A binder for this site on a bacterial TRCF domain-containing protein has to cover a largely helical surface of aliphatic side chains and prolines, while accommodating the aspartates and amides among them, which are costly to bury without polar partners. The binder here is a nanobody. All structures and outcomes described are computed predictions, and none comes from an experiment.

Target sequence: VQRDKSECLINLRVDAYIPETYIADGPGRIEAYKRIAAIQTPEDAADVLDELIDRYGDPPPSVSDLVNVSLARVQA

Starting nanobody: QVQLVESGGGLVQAGDSLRLACAASGITSSILITGWFRQAPGKEREYIARIIVYGSSTYYADSVKGRYTISRDNAKNTAYLQMNSLKPEDTANYYCAASGIYLPPDEWRLYQYWGQGTQVTVSS

This is the structural model for those sequences.
Amino acid sequence: VQRDKSECLINLRVDAYIPETYIADGPGRIEAYKRIAAIQTPEDAADVLDELIDRYGDPPPSVSDLVNVSLARVQA
Amino acid sequence: QVQLVESGGGLVQAGDSLRLACAASGITSSILITGWFRQAPGKEREYIARIIVYGSSTYYADSVKGRYTISRDNAKNTAYLQMNSLKPEDTANYYCAASGIYLPPDEWRLYQYWGQGTQVTVSS
Repeated sequence: VQRDKSECLINLRVDAYIPETYIADGPGRIEAYKRIAAIQTPEDAADVLDELIDRYGDPPPSVSDLVNVSLARVQA
Repeated sequence: QVQLVESGGGLVQAGDSLRLACAASGITSSILITGWFRQAPGKEREYIARIIVYGSSTYYADSVKGRYTISRDNAKNTAYLQMNSLKPEDTANYYCAASGIYLPPDEWRLYQYWGQGTQVTVSS
């Protein structure tokens, strides 16, 4: 089954974190971590991505990996 | 499995508008992003637009910004690309693609699902 191959490889190699170069504000990073951890559905992931992109721009790979890992957990 | 089928391509004149559709079928609840690409003969594939499914955030390449609009009808599992003020340089085979994970614009090559393409030809 091909559904998990890319996601599994991402999970195995990822330092998933929010760098200061993306969100410099400490409280802002903590809030973003909380929102990402609370993702339950693809709709939740879309809402989080909408806000991140609007406020900070397209997330770097380490942040997109956080979102992707959080979404994968609820599919397991 | 997700299958993508593009439609709406054709021959138009410079200045015309055209709307492409990308119908998704299969396990479509797993799709997080849908994107549009184009490839002219002898050129590399160009990432031109993306929409987050169930979201509002869009991405556009500079070459099409202000002229193209990506949208989605979630009830029909269909993404659209509205192309206005078409120019001969917009002539290309247009592809839709989808992914179950978020991909930043510079990682577009990792899109998981691809349609077969629809040809758009803009005459001068």

Numbering is sequential along each chain and follows no antibody scheme. At the start, the nanobody's CDR2 loop meets the target helix around Asp50, and CDR3 reaches target Ser64 and Asn68.

The first candidate puts proline in place of Tyr54, proline in place of Ile101 and tyrosine in place of Pro105. The original residues touch target Glu43, Asn68 and, faintly, Asp58, respectively. Predicted binding is far weaker, and no reliable pose emerges. The new prolines may distort the loops, but no substitution is isolated.

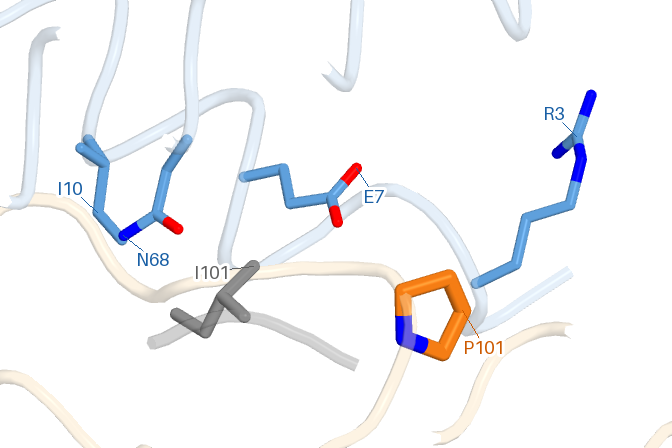
Proline (orange, new) in place of Ile101 (gray, old), overlaid on the earlier pose, with target Arg3, Glu7, Ile10 and Asn68 in blue. The close-ups each come from a single predicted structure, whose polar contacts are dashed; the text counts only contacts that most of the models share.

Valine in place of Ile52 shortens a side chain resting against target Ala46 and Leu49. The modelled interface deteriorates. Valine reaches Ala46 but not Leu49, suggesting that isoleucine's extra carbon fills useful hydrophobic space.

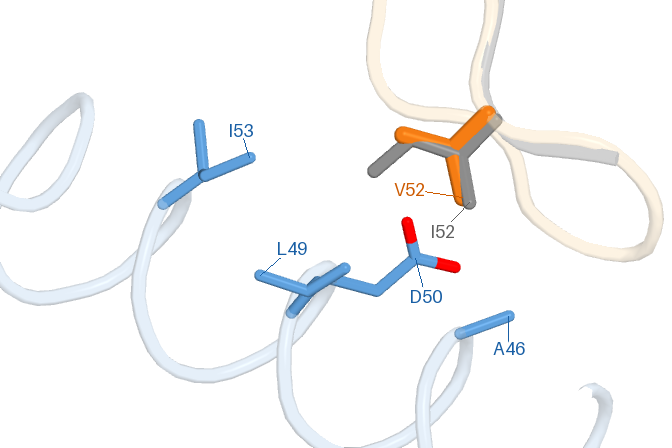
Valine in place of Ile52, with target Ala46, Leu49, Asp50 and Ile53.

Leucine in place of Tyr102 comes with asparagine in place of Glu107. Tyr102 lies against target Leu49, Pro59 and Ser64 and makes a backbone hydrogen bond to Asn68, while Glu107 grazes target Pro61. The calculation strongly disfavors the pair and cannot place the binder confidently. Losing the aromatic ring is a plausible but unproven cause.

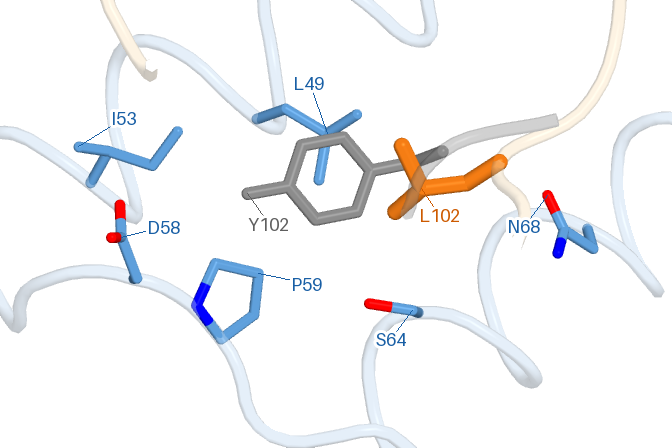
Leucine in place of Tyr102, with target Leu49, Pro59, Ser64 and Asn68.

Another candidate has threonine in place of Ser56, proline in place of Ile101 and lysine in place of Glu107. Ser56 hydrogen-bonds to target Asp50, and the others touch target Asn68 and, lightly, Pro61. It is expected to be a much weaker binder, with no dependable pose. Pro101 again accompanies a large loss, which casts suspicion on it without establishing blame.

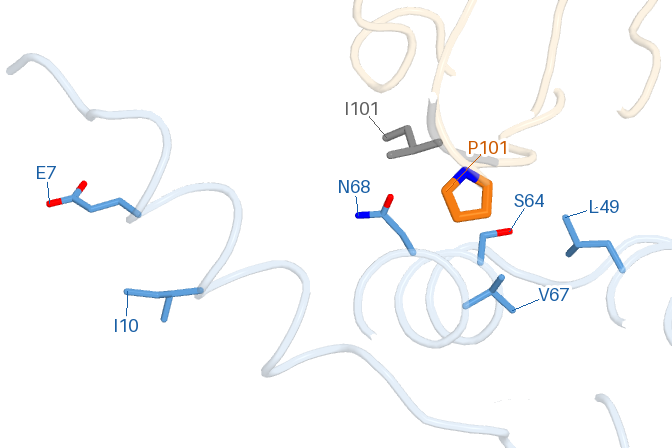
Proline in place of Ile101, with target Ser64, Val67 and Asn68.

Tyrosine in place of Ser57 alters a residue that makes a backbone hydrogen bond to target Asp50 and touches Ile53. The substitution is predicted to diminish binding. Tyrosine contacts target Asp50, Ile53 and Asp54 and hydrogen-bonds to Asp54, but the backbone bond disappears, perhaps because the ring displaces the loop.

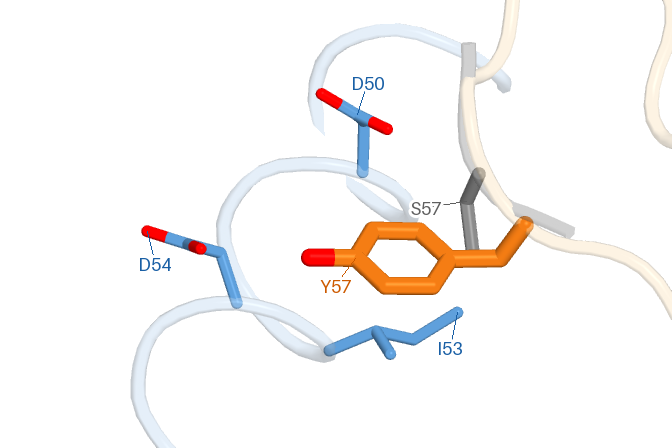
Tyrosine in place of Ser57, with target Asp50, Ile53 and Asp54.

In CDR1, phenylalanine goes in place of Leu32, which only skims target Pro42, Ala45, Ala46, Leu49, Asn68 and Leu71. The modelled interface improves, and this candidate becomes the running best. The ring settles against all of those residues except Asn68, apparently filling a nonpolar patch that leucine covers poorly.

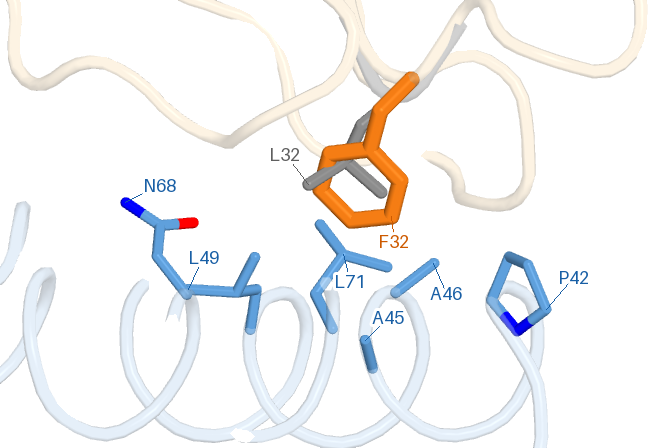
Phenylalanine in place of Leu32, with target Pro42, Ala45, Ala46, Leu49 and Leu71.

Threonine in place of Ser30 adds a methyl group to a residue that brushes target Gln75. Predicted binding is essentially unchanged, so the running best stands. The contact stays marginal, probably leaving the methyl little to do.

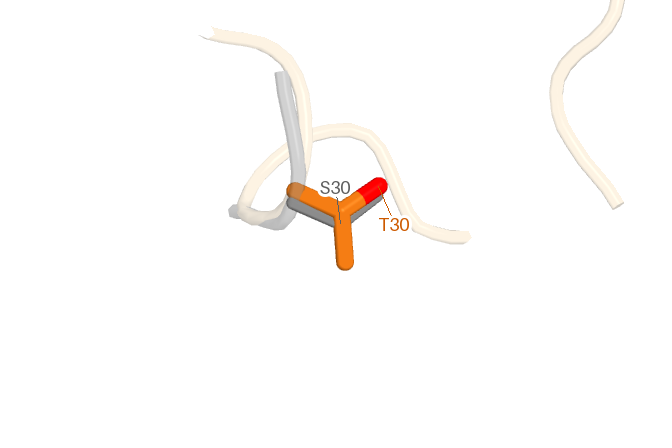
Threonine in place of Ser30, with no target residue close enough to draw.

Phenylalanine in place of Tyr54 removes the hydroxyl from a ring lying against target Pro42 and Glu43. The calculation shows no clear preference, and tyrosine stays. Both contacts persist, so the hydroxyl seems dispensable.

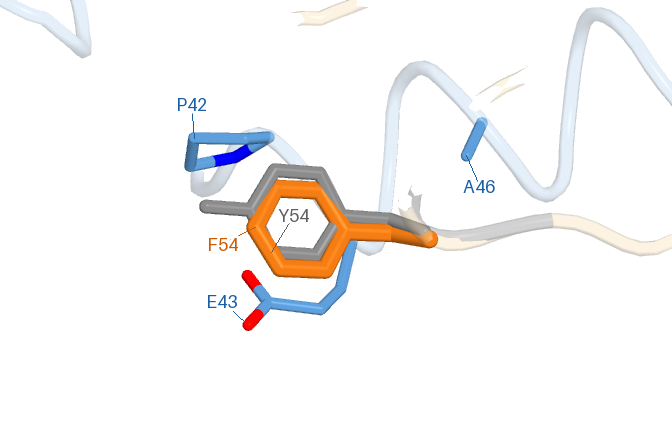
Phenylalanine in place of Tyr54, with target Pro42, Glu43 and Ala46.

Asparagine in place of Ser57 revisits a residue that now both touches target Asp50 and makes a backbone bond to it. Predicted binding is weaker. Asparagine keeps these contacts and adds target Ile53, but binder Ser56 loses a hydrogen bond to Asp50 and binder Pro104 leaves target Ser64. As with tyrosine, added bulk may shift the binder's seating.

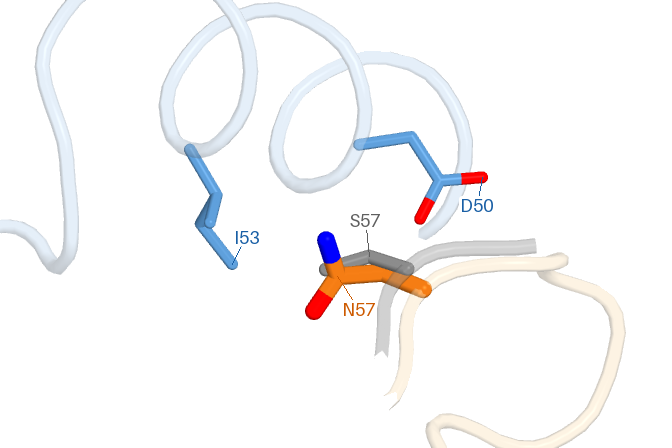
Asparagine in place of Ser57, with target Asp50 and Ile53.

Lysine in place of Arg50 keeps the charge of a binder residue lightly touching target Ile53 and Asp58. The calculation disfavors it. Lysine retains only the faint Asp58 contact, although binder Ser57 gains a hydrogen bond to target Asp50. Arginine's reach may matter, but these contacts do not clearly explain the loss.

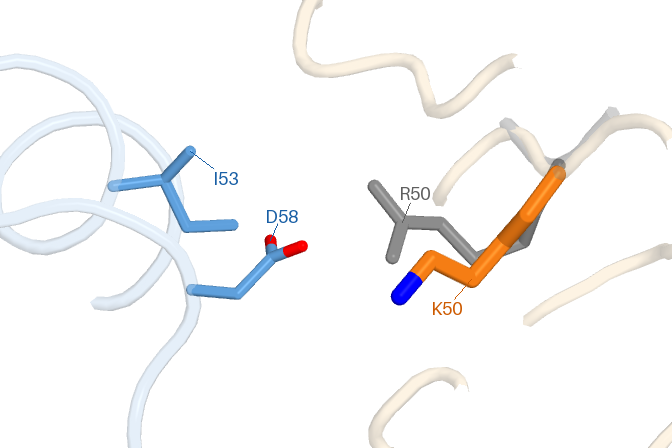
Lysine in place of Arg50, with target Ile53 and Asp58.

Phenylalanine in place of Tyr102 modifies the ring that meets target Leu49, Pro59 and Ser64. The modelled interface holds about level, and the substitution is not kept. Those contacts and the backbone bond to target Asn68 survive, the ring also reaches target Ile53, and binder Arg50 forms a salt bridge with target Asp58. The ring appears to matter more than its hydroxyl.

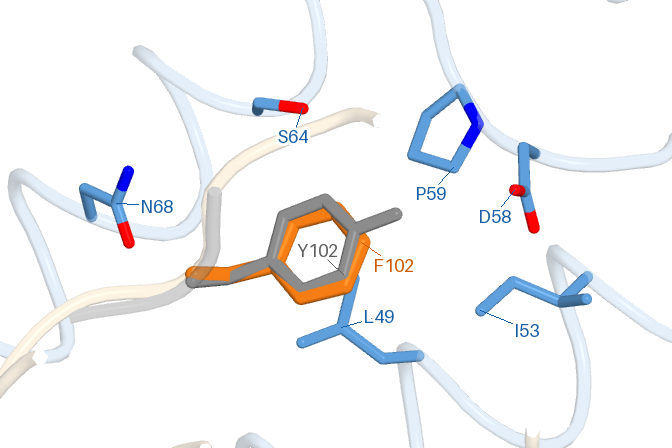
Phenylalanine in place of Tyr102, with target Leu49, Ile53, Pro59 and Ser64.

The next candidate combines isoleucine in place of Tyr54, arginine in place of Ser56, alanine in place of Ser57 and histidine in place of Tyr102. Tyr54 touches target Pro42 and Glu43, both serines bond to target Asp50, and Tyr102 covers the target around Leu49. Predicted binding is far weaker, without a trustworthy pose. Disturbed bonding to Asp50 and a more polar ring at 102 could both contribute.

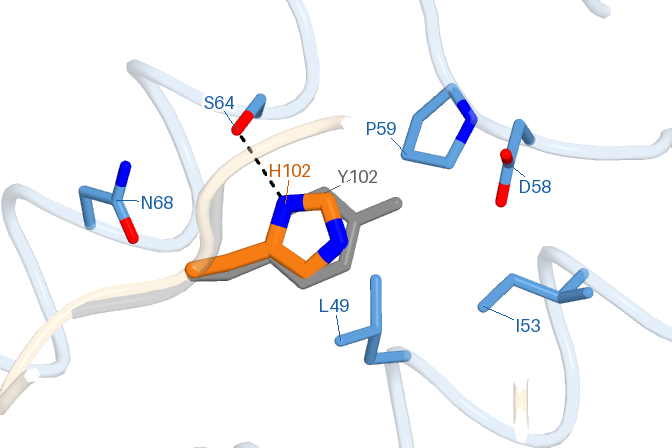
Histidine in place of Tyr102, with target Leu49, Ile53, Pro59 and Asn68.

Serine in place of Tyr54, beside target Pro42 and Glu43, is paired with phenylalanine in place of Tyr102, beside target Leu49, Pro59 and Ser64. Predicted binding stays about the same, and neither is retained. Ser54 keeps only Glu43, Phe102 and Arg50 repeat their earlier gains, and binder Pro104 picks up target Pro61. Since Phe102 alone is neutral, position 54 seems not to need a ring.

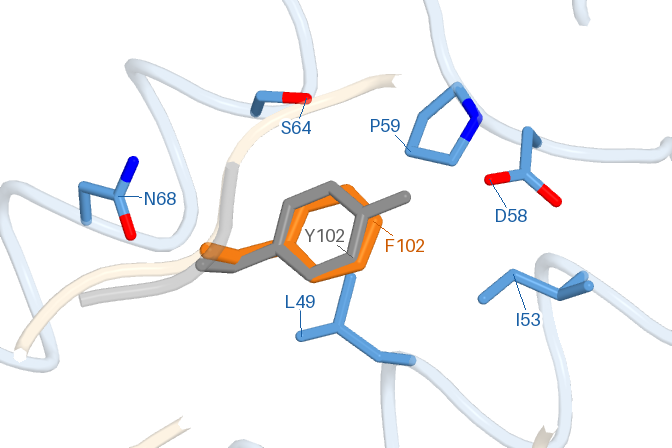
Phenylalanine in place of Tyr102, with target Leu49, Ile53, Asp58 and Pro59.

Leucine returns in place of Phe32, which covers the target patch from Pro42 to Leu71, alongside glutamine in place of Glu107, which grazes target Pro61. This candidate is expected to be a weaker binder. Leucine holds only target Ala46, and glutamine remains peripheral. Binder Ser56 also loses a bond to target Asp50, and binder Pro105 its contact with target Asp58. Given the earlier gain from Phe32 alone, the missing ring is the likelier cause.

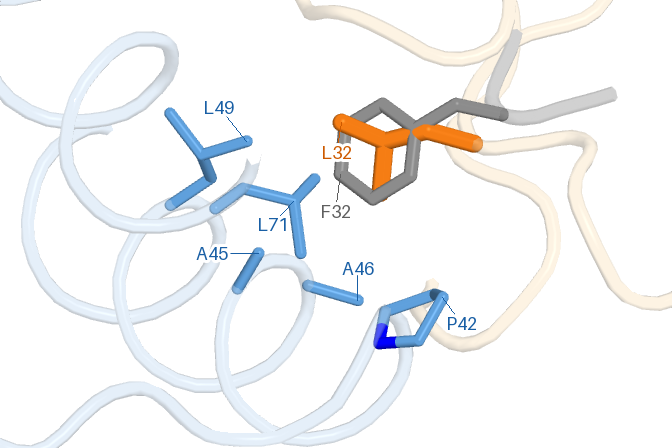
Leucine in place of Phe32, with target Pro42, Ala45, Ala46, Leu49 and Leu71.

Isoleucine in place of Ser56, a hydrogen-bond partner of target Asp50, accompanies threonine in place of Pro104, which rests on target Ser64. The pair is predicted to boost binding and joins the running best. Ile56 lies against Asp50 and keeps the backbone bond, while binder Ser57 takes over the side-chain bond. Thr104 meets target Pro61, binder Pro105 leaves target Asp58, and binder Glu107 approaches the like-charged target Asp65. Better packing may outweigh that repulsion, but neither substitution can be credited alone.

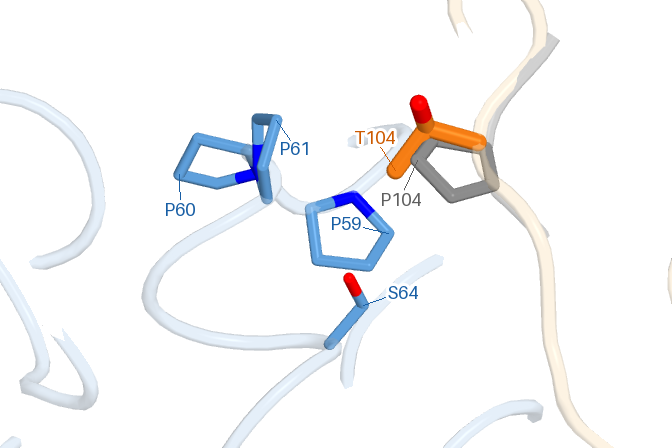
Threonine in place of Pro104, with target Pro59, Pro60, Pro61 and Ser64.

A further candidate carries tyrosine in place of Phe32, phenylalanine in place of Gly55, glutamate in place of Ser57 and arginine in place of Tyr102. Both original rings cover nonpolar surface around target Leu49, while Gly55 skims target Asp50 and Ser57 bonds to it. The modelled interface deteriorates sharply, leaving the pose uncertain. Polar groups on nonpolar surface, crowding and repulsion from Asp50 are all possible causes.

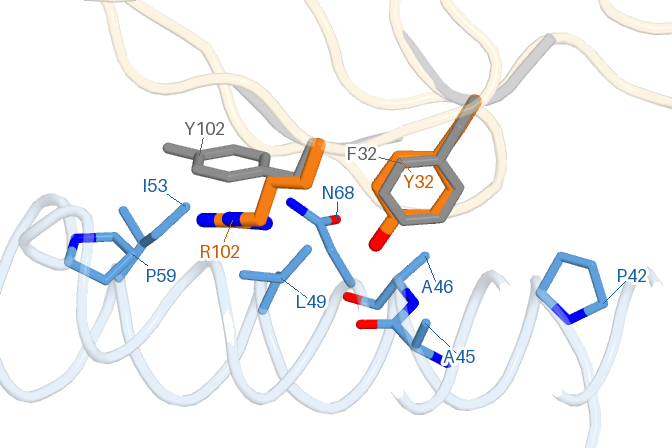
Arginine in place of Tyr102 and tyrosine in place of Phe32, overlaid on the earlier pose, with target Ala45, Ala46, Leu49 and Pro59.

Next come threonine in place of Ser30, serine in place of Tyr54, isoleucine in place of Thr104 and phenylalanine in place of Tyr111. Ser30 brushes target Gln75, Tyr54 meets target Pro42 and Glu43, Thr104 touches target Pro61, and Tyr111 has no lasting contact. The calculation favors this candidate, making it the running best. Ser54 now hydrogen-bonds to target Asp50, while the other substituted positions keep their contact patterns. Binder Gly100 gains a backbone bond to Gln75, and binder Ile56 loses its own to Asp50. A more hydrophobic neighbor for Pro61 may help, though the contributions cannot be separated.

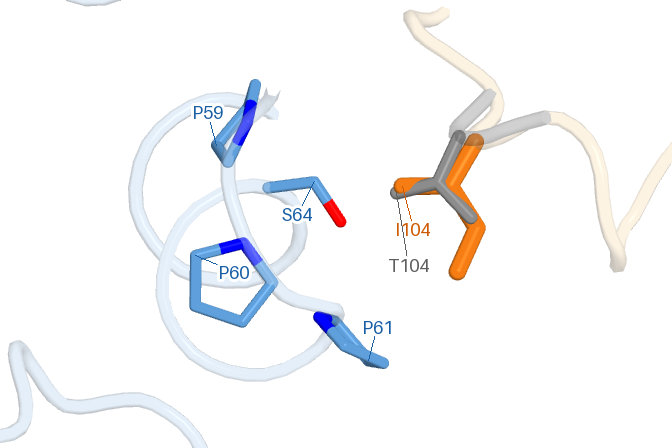
Isoleucine in place of Thr104, with target Pro59, Pro60, Pro61 and Ser64.

Within CDR3, phenylalanine goes in place of Gly100, isoleucine in place of Leu103 and tyrosine in place of Pro105. Of the originals, only Gly100 steadily engages the target, through its backbone bond to Gln75. Predicted binding is stronger, and all three are kept. Phe100 preserves that bond, Tyr105 adds a backbone bond to target Asp58, and Ile103 makes no consistent contact. Binder Ser29 bonds to the Gln75 backbone, and binder Thr30 and Ile101 reach target Pro42 and Ala72, respectively. Binder Tyr102 leaves target Ser64, and binder Glu107 moves clear of target Asp65. Such scattered changes suggest that the loops reseat together.

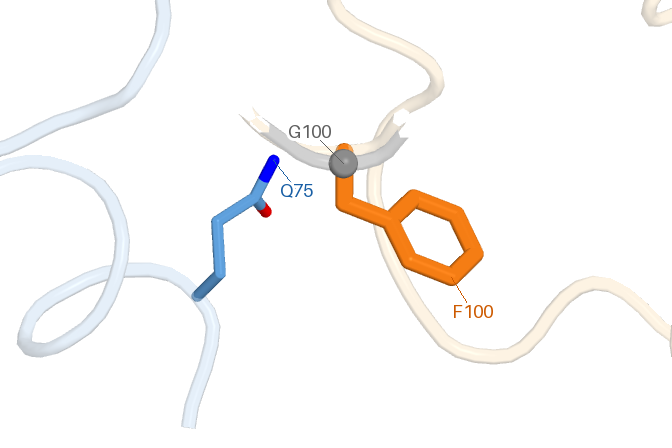
Phenylalanine in place of Gly100, with target Gln75.

This candidate is the best overall. It has a confidently modelled interface and is expected to be a far stronger binder than the starting nanobody, from which it differs by Thr30, Phe32, Ser54, Ile56, Phe100, Ile103, Ile104 and Tyr105.

Final nanobody: QVQLVESGGGLVQAGDSLRLACAASGITSTIFITGWFRQAPGKEREYIARIIVSGISTYYADSVKGRYTISRDNAKNTAYLQMNSLKPEDTANYYCAASFIYIIYDEWRLFQYWGQGTQVTVSS

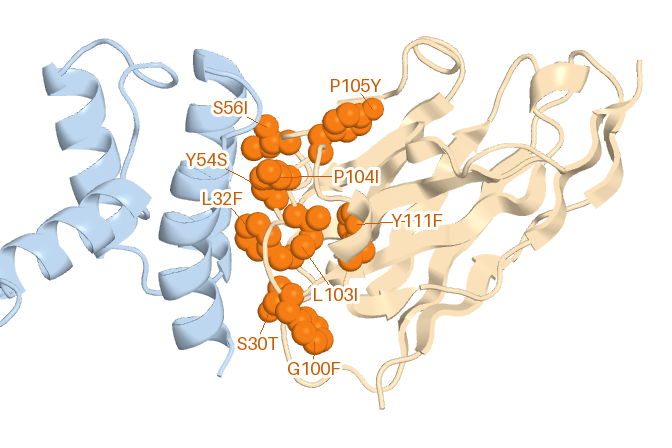
The final complex, with the target pale blue, the binder pale orange and side chains that differ from the start as orange spheres.

The predictions favor a hydrophobic center over target Ala46, Leu49 and their neighbors, built from phenylalanine at binder position 32, isoleucine at 52 and tyrosine or phenylalanine at 102. Phe32 is the only gain traced to a single substitution. Beside this center, they favor a small serine at 57 bonding to target Asp50, and arginine over lysine at binder position 50. The best design also sets Ser54 and Ile56 against target Asp50, Ile104 against target Pro59 and Pro61, and backbone bonds at target Asp58 and Gln75, though these features are supported only in combination. Its unchanged Ile101 covers target Asn68, Leu71 and Ala72.

The calculation disfavors smaller side chains at binder positions 32 and 52 and larger ones at 57. Proline at 101 and leucine, histidine or arginine at 102 also seem best avoided, although each appears only alongside other substitutions.